Scientist: How does a nanobody grip a mostly helical surface where leucines and isoleucine lie among charged side chains? That is the problem at this site on HEAT repeat-containing protein 7B2, from Archelosauria.

The target is: MDDDASVCAESHLDLTLKALQEFGAVMSKVKISGFISRLKDYQHGTRGKTRRTLMLTYSNVAVHAPKEQLLSRVEADITRNVIHHYRTSCQVLGITLTTKDMYLKLTLIQNVTEISCAILETTDSQEFEFSYKLELLGYMLDFIKQEPLDSLASPVRYKAILAIRHLR

The starting nanobody is: DVQLQASGGGSVQAGGSLRLSCVASQNIDNFFSMGWYRQVPGSQRERVALIVFSYSFYAGSVEGRFTISRDNAKNSIYLQMNNLKPEDSAVYYCRASGPEDYWGQGTQVTVSS

Backbone model:
Amino acid sequence: MDDDASVCAESHLDLTLKALQEFGAVMSKVKISGFISRLKDYQHGTRGKTRRTLMLTYSNVAVHAPKEQLLSRVEADITRNVIHHYRTSCQVLGITLTTKDMYLKLTLIQNVTEISCAILETTDSQEFEFSYKLELLGYMLDFIKQEPLDSLASPVRYKAILAIRHLR
Amino acid sequence: DVQLQASGGGSVQAGGSLRLSCVASQNIDNFFSMGWYRQVPGSQRERVALIVFSYSFYAGSVEGRFTISRDNAKNSIYLQMNNLKPEDSAVYYCRASGPEDYWGQGTQVTVSS
Repeated sequence: MDDDASVCAESHLDLTLKALQEFGAVMSKVKISGFISRLKDYQHGTRGKTRRTLMLTYSNVAVHAPKEQLLSRVEADITRNVIHHYRTSCQVLGITLTTKDMYLKLTLIQNVTEISCAILETTDSQEFEFSYKLELLGYMLDFIKQEPLDSLASPVRYKAILAIRHLR
Repeated sequence: DVQLQASGGGSVQAGGSLRLSCVASQNIDNFFSMGWYRQVPGSQRERVALIVFSYSFYAGSVEGRFTISRDNAKNSIYLQMNNLKPEDSAVYYCRASGPEDYWGQGTQVTVSS
């Protein structure tokens, strides 16, 4: 691996976010608000791979959050930030509607799956009106529609279909 | 900083039509989504229509009668409301979802029998 100063700086930020993700899995079981605040501090200077790691760290907080803390945080603190970082990545690439970046799409699909499953586990016998359900559905439908027809085994199409089942 | 200006409300007879407009102070491509909500006094604000990319979603009570659309060149979204019913009477609000939630000033729609 070449040691470019720019590449090294981005790699250290990415490793820091991955370490925070592992630490957050432990800490979010107790108190997630402080950890979310730290994640917001790292959003400056993020790009490509590091932004995807940041997106996954937000949904990982949802997965490990104490049930009594999840629903008050899942919309504004988790889902909105995930969508924000997805849109920022698209805007940096000059994409207005659908990216061709498979890894970015797979990251958002994983976010949708993890957040939706976490909500379902918390609201097993309750009615929770997840206000981002239709927005996330729109993203999943767009991913399915825009996959090239000659990619019948596309992981994006397949995983997006599965993610939609969790939104219902 | 983000301003949404809703307009086009008014009074119509049942079966009539109205077209609401919402003009944003910035490029609407910067938002995650946009939509229309309505509120009757004493009730919670309810989502009527949502547009995400080219996909539109509607409340069941307005499906087939209302159409949401966007015009990026005018930084605007619209709500075409056809076959209006008295139960559609409400204050209608434009919403843009972004880093924050942004709401327009309401526009009153009144449908009389």

Colleague: It has to cover the greasy parts while leaving charges a partner or access to water. The structures and outcomes here are all computed, not measured. Numbering runs sequentially along each chain, with no antibody scheme, and each design is compared with the best so far, the reference.

Scientist: Does L50W+P99F make the binder stick better?

Colleague: No, predicted binding is far worse. The binder's Leu50, in CDR2, rests on target Leu134 and Glu135, while its CDR3 Pro99 grazes target Arg80 and His84. With both made aromatic, no reliable pose emerges. Crowding is plausible, but either swap could be responsible.

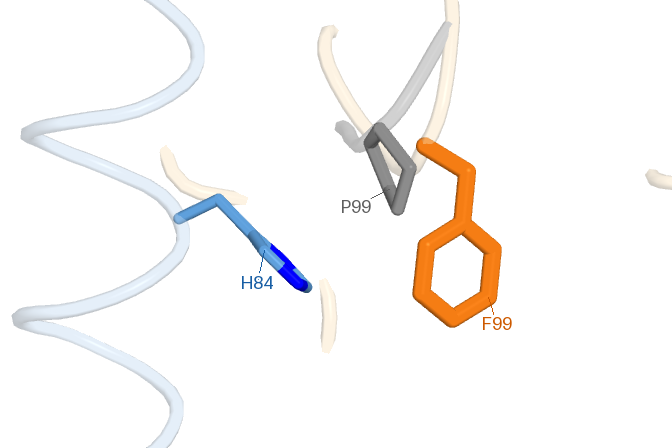
P99F is laid onto the reference pose near target His84, with the old side chain gray, the new one orange and the target blue. Dashes in these pictures mark polar contacts in a single prediction; only those that persist from model to model count as bonds in the text.

Scientist: Does F57Y retain less affinity than the reference?

Colleague: Yes, far less is predicted. Phe57 in CDR2 covers target Leu134, Leu137 and Gly138. Tyrosine adds only a hydroxyl, yet the binding mode becomes uncertain, suggesting that this nonpolar patch has no room or partner for it.

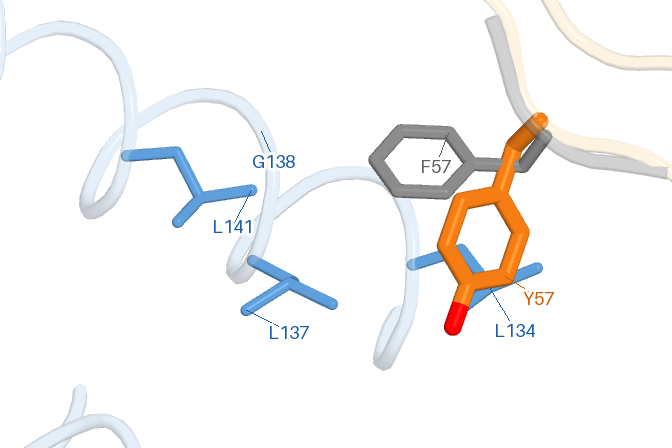
F57Y is overlaid on the reference pose beside target Leu134, Leu137, Gly138 and Leu141.

Scientist: Suppose Y55N+D101M were introduced. What would happen to binding?

Colleague: It is expected to weaken. Tyr55 in CDR2 lies against target Leu141 and Asp142, hydrogen-bonding to the Leu141 backbone, and Asp101 in CDR3 forms a salt bridge with target Arg80. The design gives up both ring and charge, and has no dependable pose.

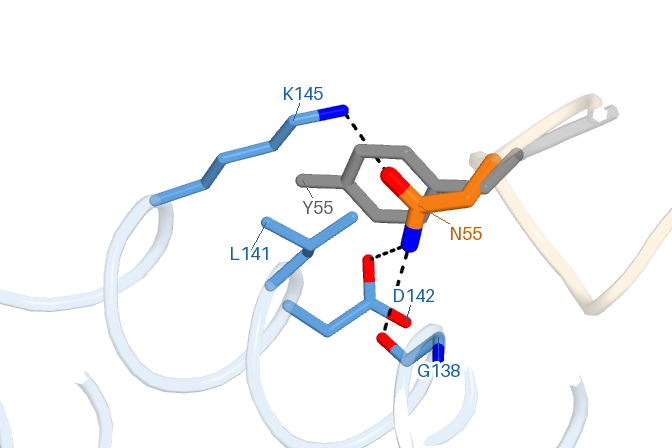
Y55N is shown with target Gly138, Leu141, Asp142 and Lys145.

Scientist: Does F32Y+S33Y+L50T improve recognition of the target?

Colleague: No, modelled recognition worsens sharply. In CDR1, Phe32 contacts target Ile83 and Arg87, and Ser33 hydrogen-bonds to target Glu135. Tyrosine may be too long to replace that serine, and threonine offers less nonpolar surface than the binder's Leu50, but the new contacts are unresolved.

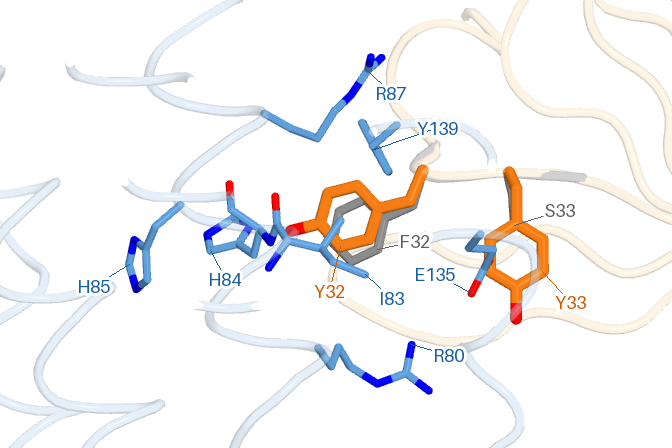
F32Y+S33Y is overlaid on the reference pose near target Ile83, Arg87, Glu135 and Tyr139.

Scientist: Does Y55L match, exceed or fall short of the reference?

Colleague: It falls far short in predicted binding, with no trustworthy placement. Leucine stays hydrophobic but cannot make tyrosine's side-chain hydrogen bond to the target's Leu141 backbone. The ring, the hydroxyl or both appear to matter.

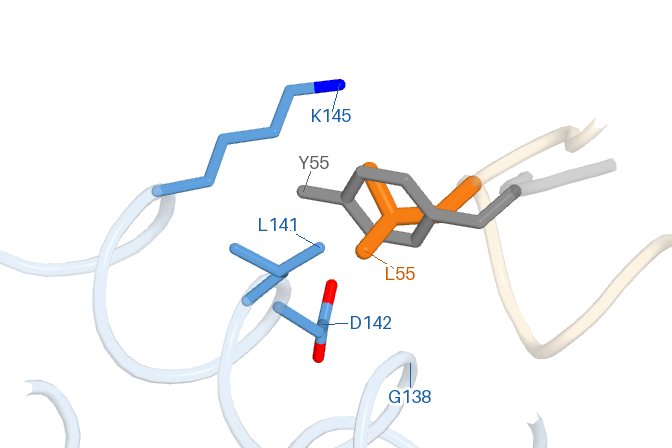
Y55L appears beside target Gly138, Leu141, Asp142 and Lys145.

Scientist: Does F32T+S33Y+L50Y give a tighter hold?

Colleague: No, the computed hold is much weaker. The binder loses its ring against target Ile83 and Arg87, and gains two bulky rings at positions facing target Glu135. Without a settled pose, lost packing and crowding both remain possible causes.

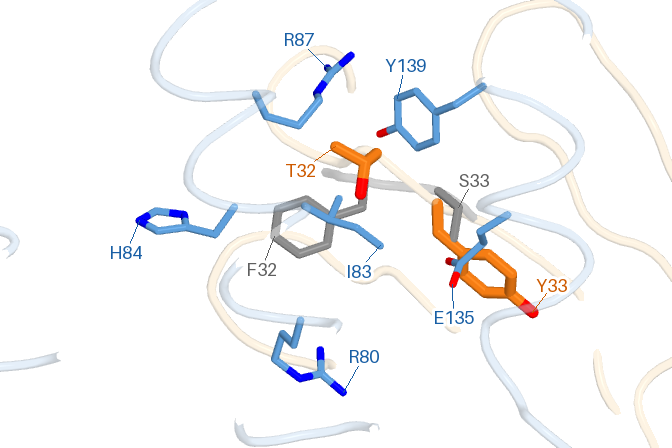
F32T+S33Y is laid onto the reference pose near target Ile83, Arg87, Glu135 and Tyr139.

Scientist: Does F32L+F53Y+G98D retain less affinity?

Colleague: Yes, it is predicted to retain less. Besides losing the Phe32 ring, the binder adds a hydroxyl to CDR2's Phe53, which meets target Leu97, Tyr139 and Asp142. Its CDR3 Gly98 skims target Arg80, so aspartate might pair there, but the pose is too uncertain to tell.

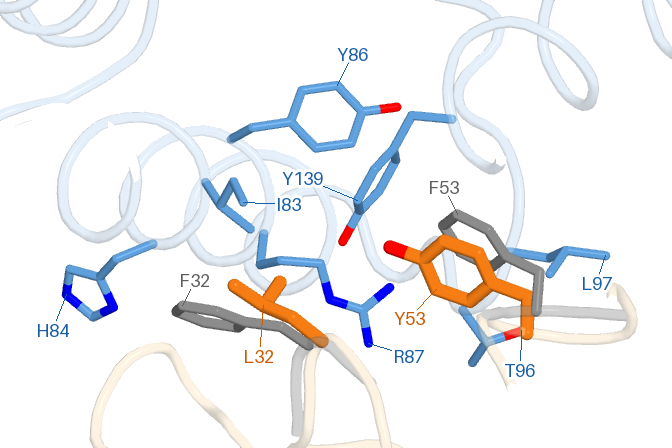
F32L+F53Y is overlaid on the reference pose by target Ile83, Arg87, Leu97 and Tyr139.

Scientist: Suppose the binder carried F53M+S56A. How would it bind?

Colleague: Better, by prediction, and this becomes the reference. Met53 keeps target Tyr139 and Asp142 but releases Leu97. The binder's Tyr55 now reaches target Lys145, while its framework Arg47 loses a hydrogen bond to the target's Ser131 backbone. Flexible methionine may fit more easily than a ring. Binder position 56 makes no steady contact either way, though alanine could help by shaping CDR2.

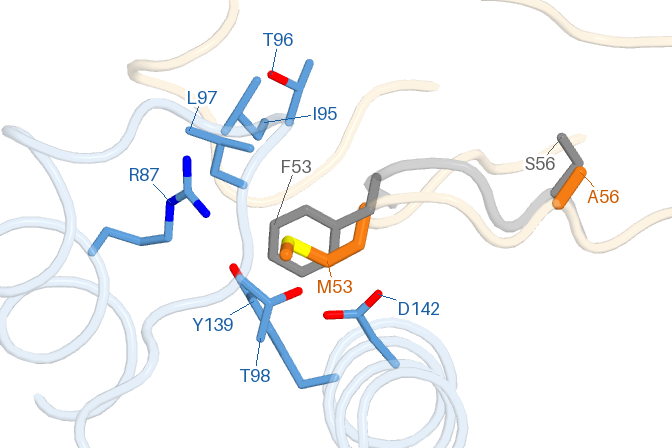
F53M+S56A is shown with target Leu97, Thr98, Tyr139 and Asp142.

Scientist: Does adding G98L improve recognition?

Colleague: Yes, predicted recognition improves, and the swap is kept. Where glycine only brushes target Arg80, Leu98 hydrogen-bonds through its backbone to target Arg87. The binder's Asn30 takes over from Asp29 in bonding that arginine, and its Phe32 trades target Arg80 and His84 for Glu135 and Leu136. Leucine may help by restricting a flexible loop.

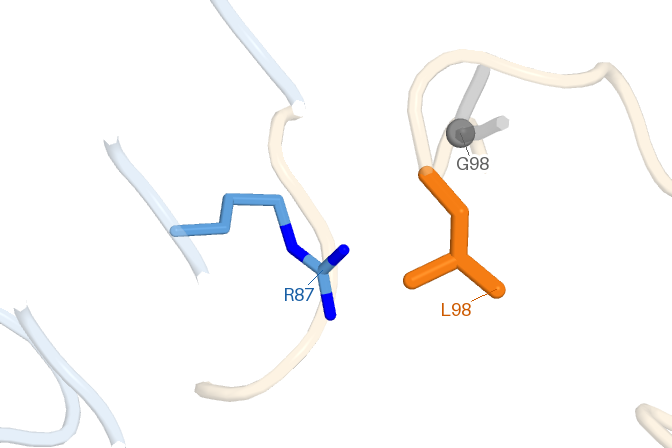
G98L appears beside target Arg87.

Scientist: Does L50F match, exceed or fall short of this reference?

Colleague: Its computed binding falls short. Phenylalanine touches the same target Leu134 and Glu135, but the binder's Asn30 loses its bond to target Arg87, and packing against target Leu136 and Lys145 disappears. The larger ring may nudge the whole binder out of place.

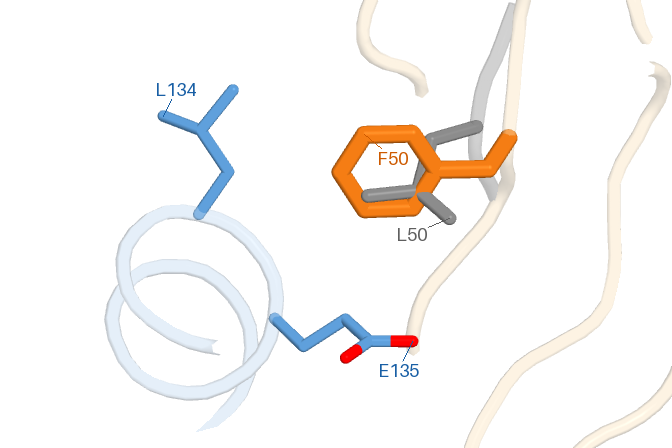
L50F is shown against target Leu134 and Glu135.

Scientist: Does D29E+N30T+V52S make it stick better?

Colleague: Yes, predicted binding improves, and all three swaps carry forward. In CDR1, the longer Glu29 settles against target Thr96, which aspartate hardly reaches, and Thr30 keeps the backbone bond to target Arg87. In CDR2, Val52 packs against target Glu135, Gly138 and Tyr139, whereas Ser52 keeps only Glu135 and hydrogen-bonds to its backbone. The binder's Glu100 also meets target His84. The new bond may repay the lost packing, but no swap can be credited alone.

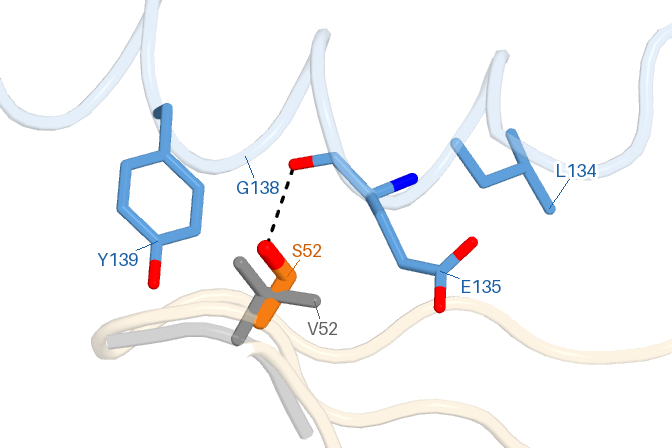
V52S is shown with target Leu134, Glu135, Gly138 and Tyr139.

Scientist: Does Y55T+L98M+P99W retain less affinity than that?

Colleague: Yes, modelled affinity drops, even though Thr55 gains hydrogen bonds to target Asp142 and Lys145. Met98 touches target Arg87 without the backbone bond. Pro99, by now nestled among target Arg80, Ile83, His84 and Tyr132, gives way to a tryptophan contacting only Asn81 and His84. The added polar bonds apparently cannot offset the losses.

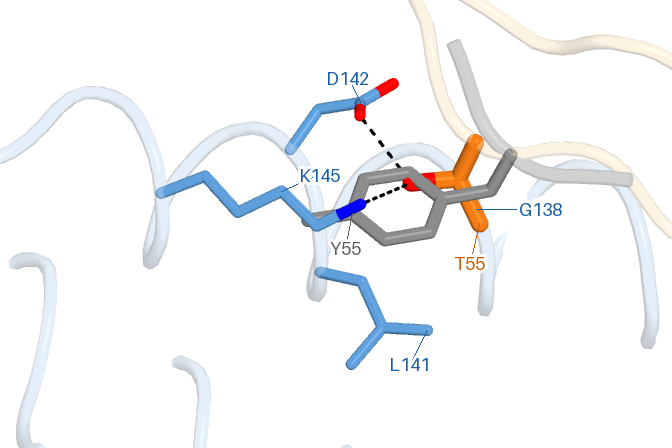
Y55T appears with target Gly138, Leu141, Asp142 and Lys145.

Scientist: Suppose T30N+L98A were introduced. What then?

Colleague: Binding is expected to weaken. Both positions keep their backbone bonds to target Arg87, and alanine still touches it, so local contacts don't explain the drop. Farther off, the binder's Ser52 shifts its hydrogen bond from target Glu135 to Asp142, and its Pro99 stops packing against target Tyr132.

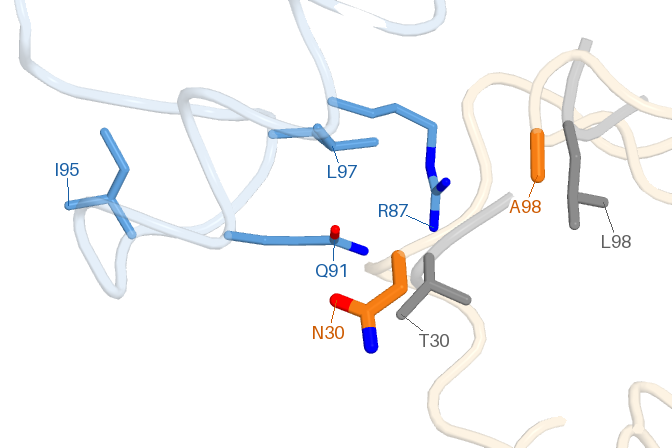
T30N+L98A is shown near target Arg87, Gln91, Ile95 and Leu97.

Scientist: Does P99Y confer better recognition?

Colleague: No, predicted recognition is far worse, and no convincing pose remains. Proline fits compactly against the target helix carrying Ile83 and His84, with a backbone bond to target Tyr132. Tyrosine probably needs more room, and it also removes proline's restraint on CDR3.

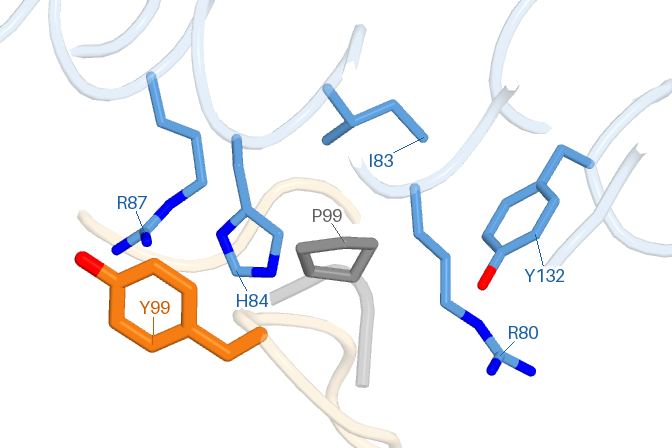
P99Y is overlaid on the reference pose among target Arg80, Ile83, His84, Arg87 and Tyr132.

Scientist: Does L98I match, exceed or fall short of the reference?

Colleague: It falls short in the prediction. Isoleucine keeps the backbone bond to target Arg87 but loses leucine's packing there, perhaps because it branches closer to the backbone. The binder's Ser52 and Glu100 also lose contacts with target Glu135 and His84, although its Ser54 gains bonds to target Asp142.

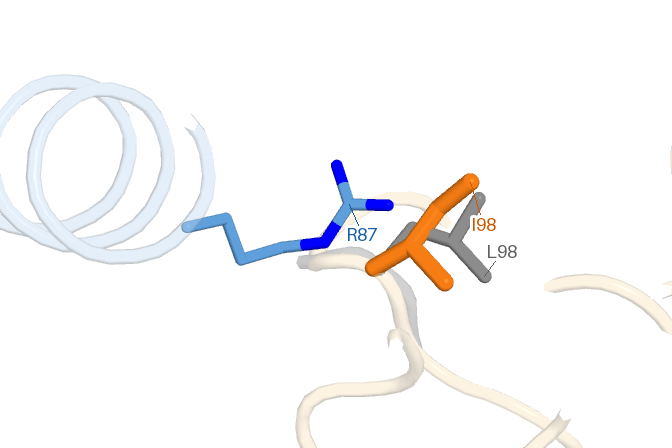
L98I appears beside target Arg87.

Scientist: Does S52T+S54P+P99S make the binder stick better?

Colleague: No, computed binding is much worse, and its placement is unclear. Threonine adds a methyl where Ser52 bonds to target Glu135, proline constrains CDR2 where Ser54 skirts target Asp142 and Lys145, and serine removes the binder's well-packed Pro99 ring. Any of these could contribute.

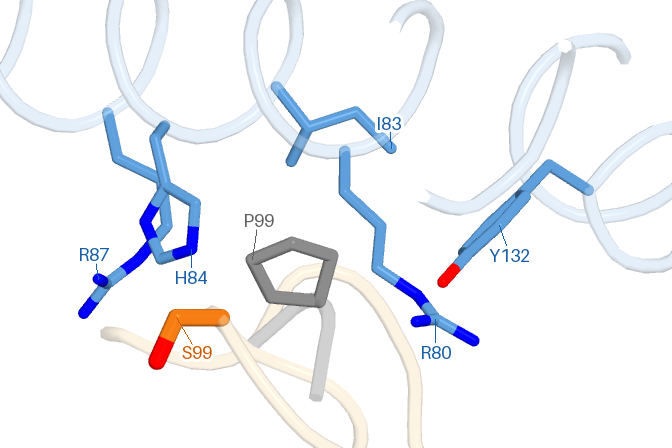
P99S is laid onto the reference pose among target Arg80, Ile83, His84, Arg87 and Tyr132.

Scientist: Which design comes out best overall?

Colleague: The one carrying D29E+N30T+V52S+F53M+S56A+G98L, which has a confidently modelled interface and is predicted to bind far better than the start.

Its sequence is: DVQLQASGGGSVQAGGSLRLSCVASQNIETFFSMGWYRQVPGSQRERVALISMSYAFYAGSVEGRFTISRDNAKNSIYLQMNNLKPEDSAVYYCRASLPEDYWGQGTQVTVSS

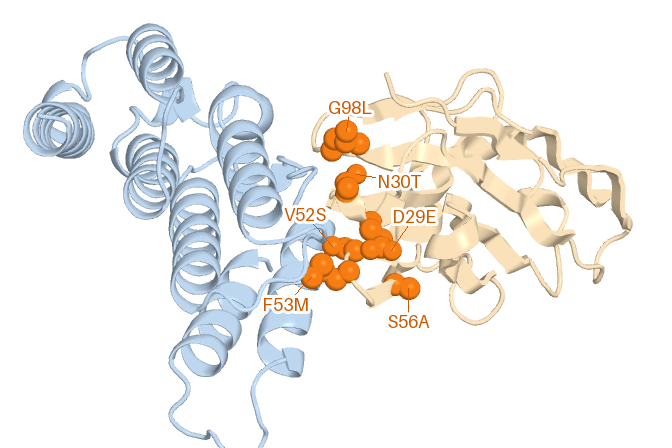
The final complex shows the target in pale blue and the binder in pale orange, with side chains that differ from the start as orange spheres.

Scientist: So what does this target want from a binder?

Colleague: The predictions favor closely fitted side chains along the target helix from Leu134 to Asp142: leucine at binder position 50, tyrosine at 55 and phenylalanine at 57, each supported by a single swap. Target Glu135 gets polar partners in the binder's small Ser33 and Ser52, plus a salt bridge from its Arg95. The binder's Phe32 spans target Ile83 and Tyr139, and its flexible Met53 reaches from that tyrosine to the target loop at Leu97. The evidence for binder positions 32, 33, 52 and 53 comes only from combined swaps.

On the other helix, the predictions favor backbone hydrogen bonds to target Arg87 from binder positions 30 and 98, with leucine at 98 and compact proline at 99. They argue against aromatic bulk at 50 or 99, a hydroxyl on the ring at 57, and giving up tyrosine at 55.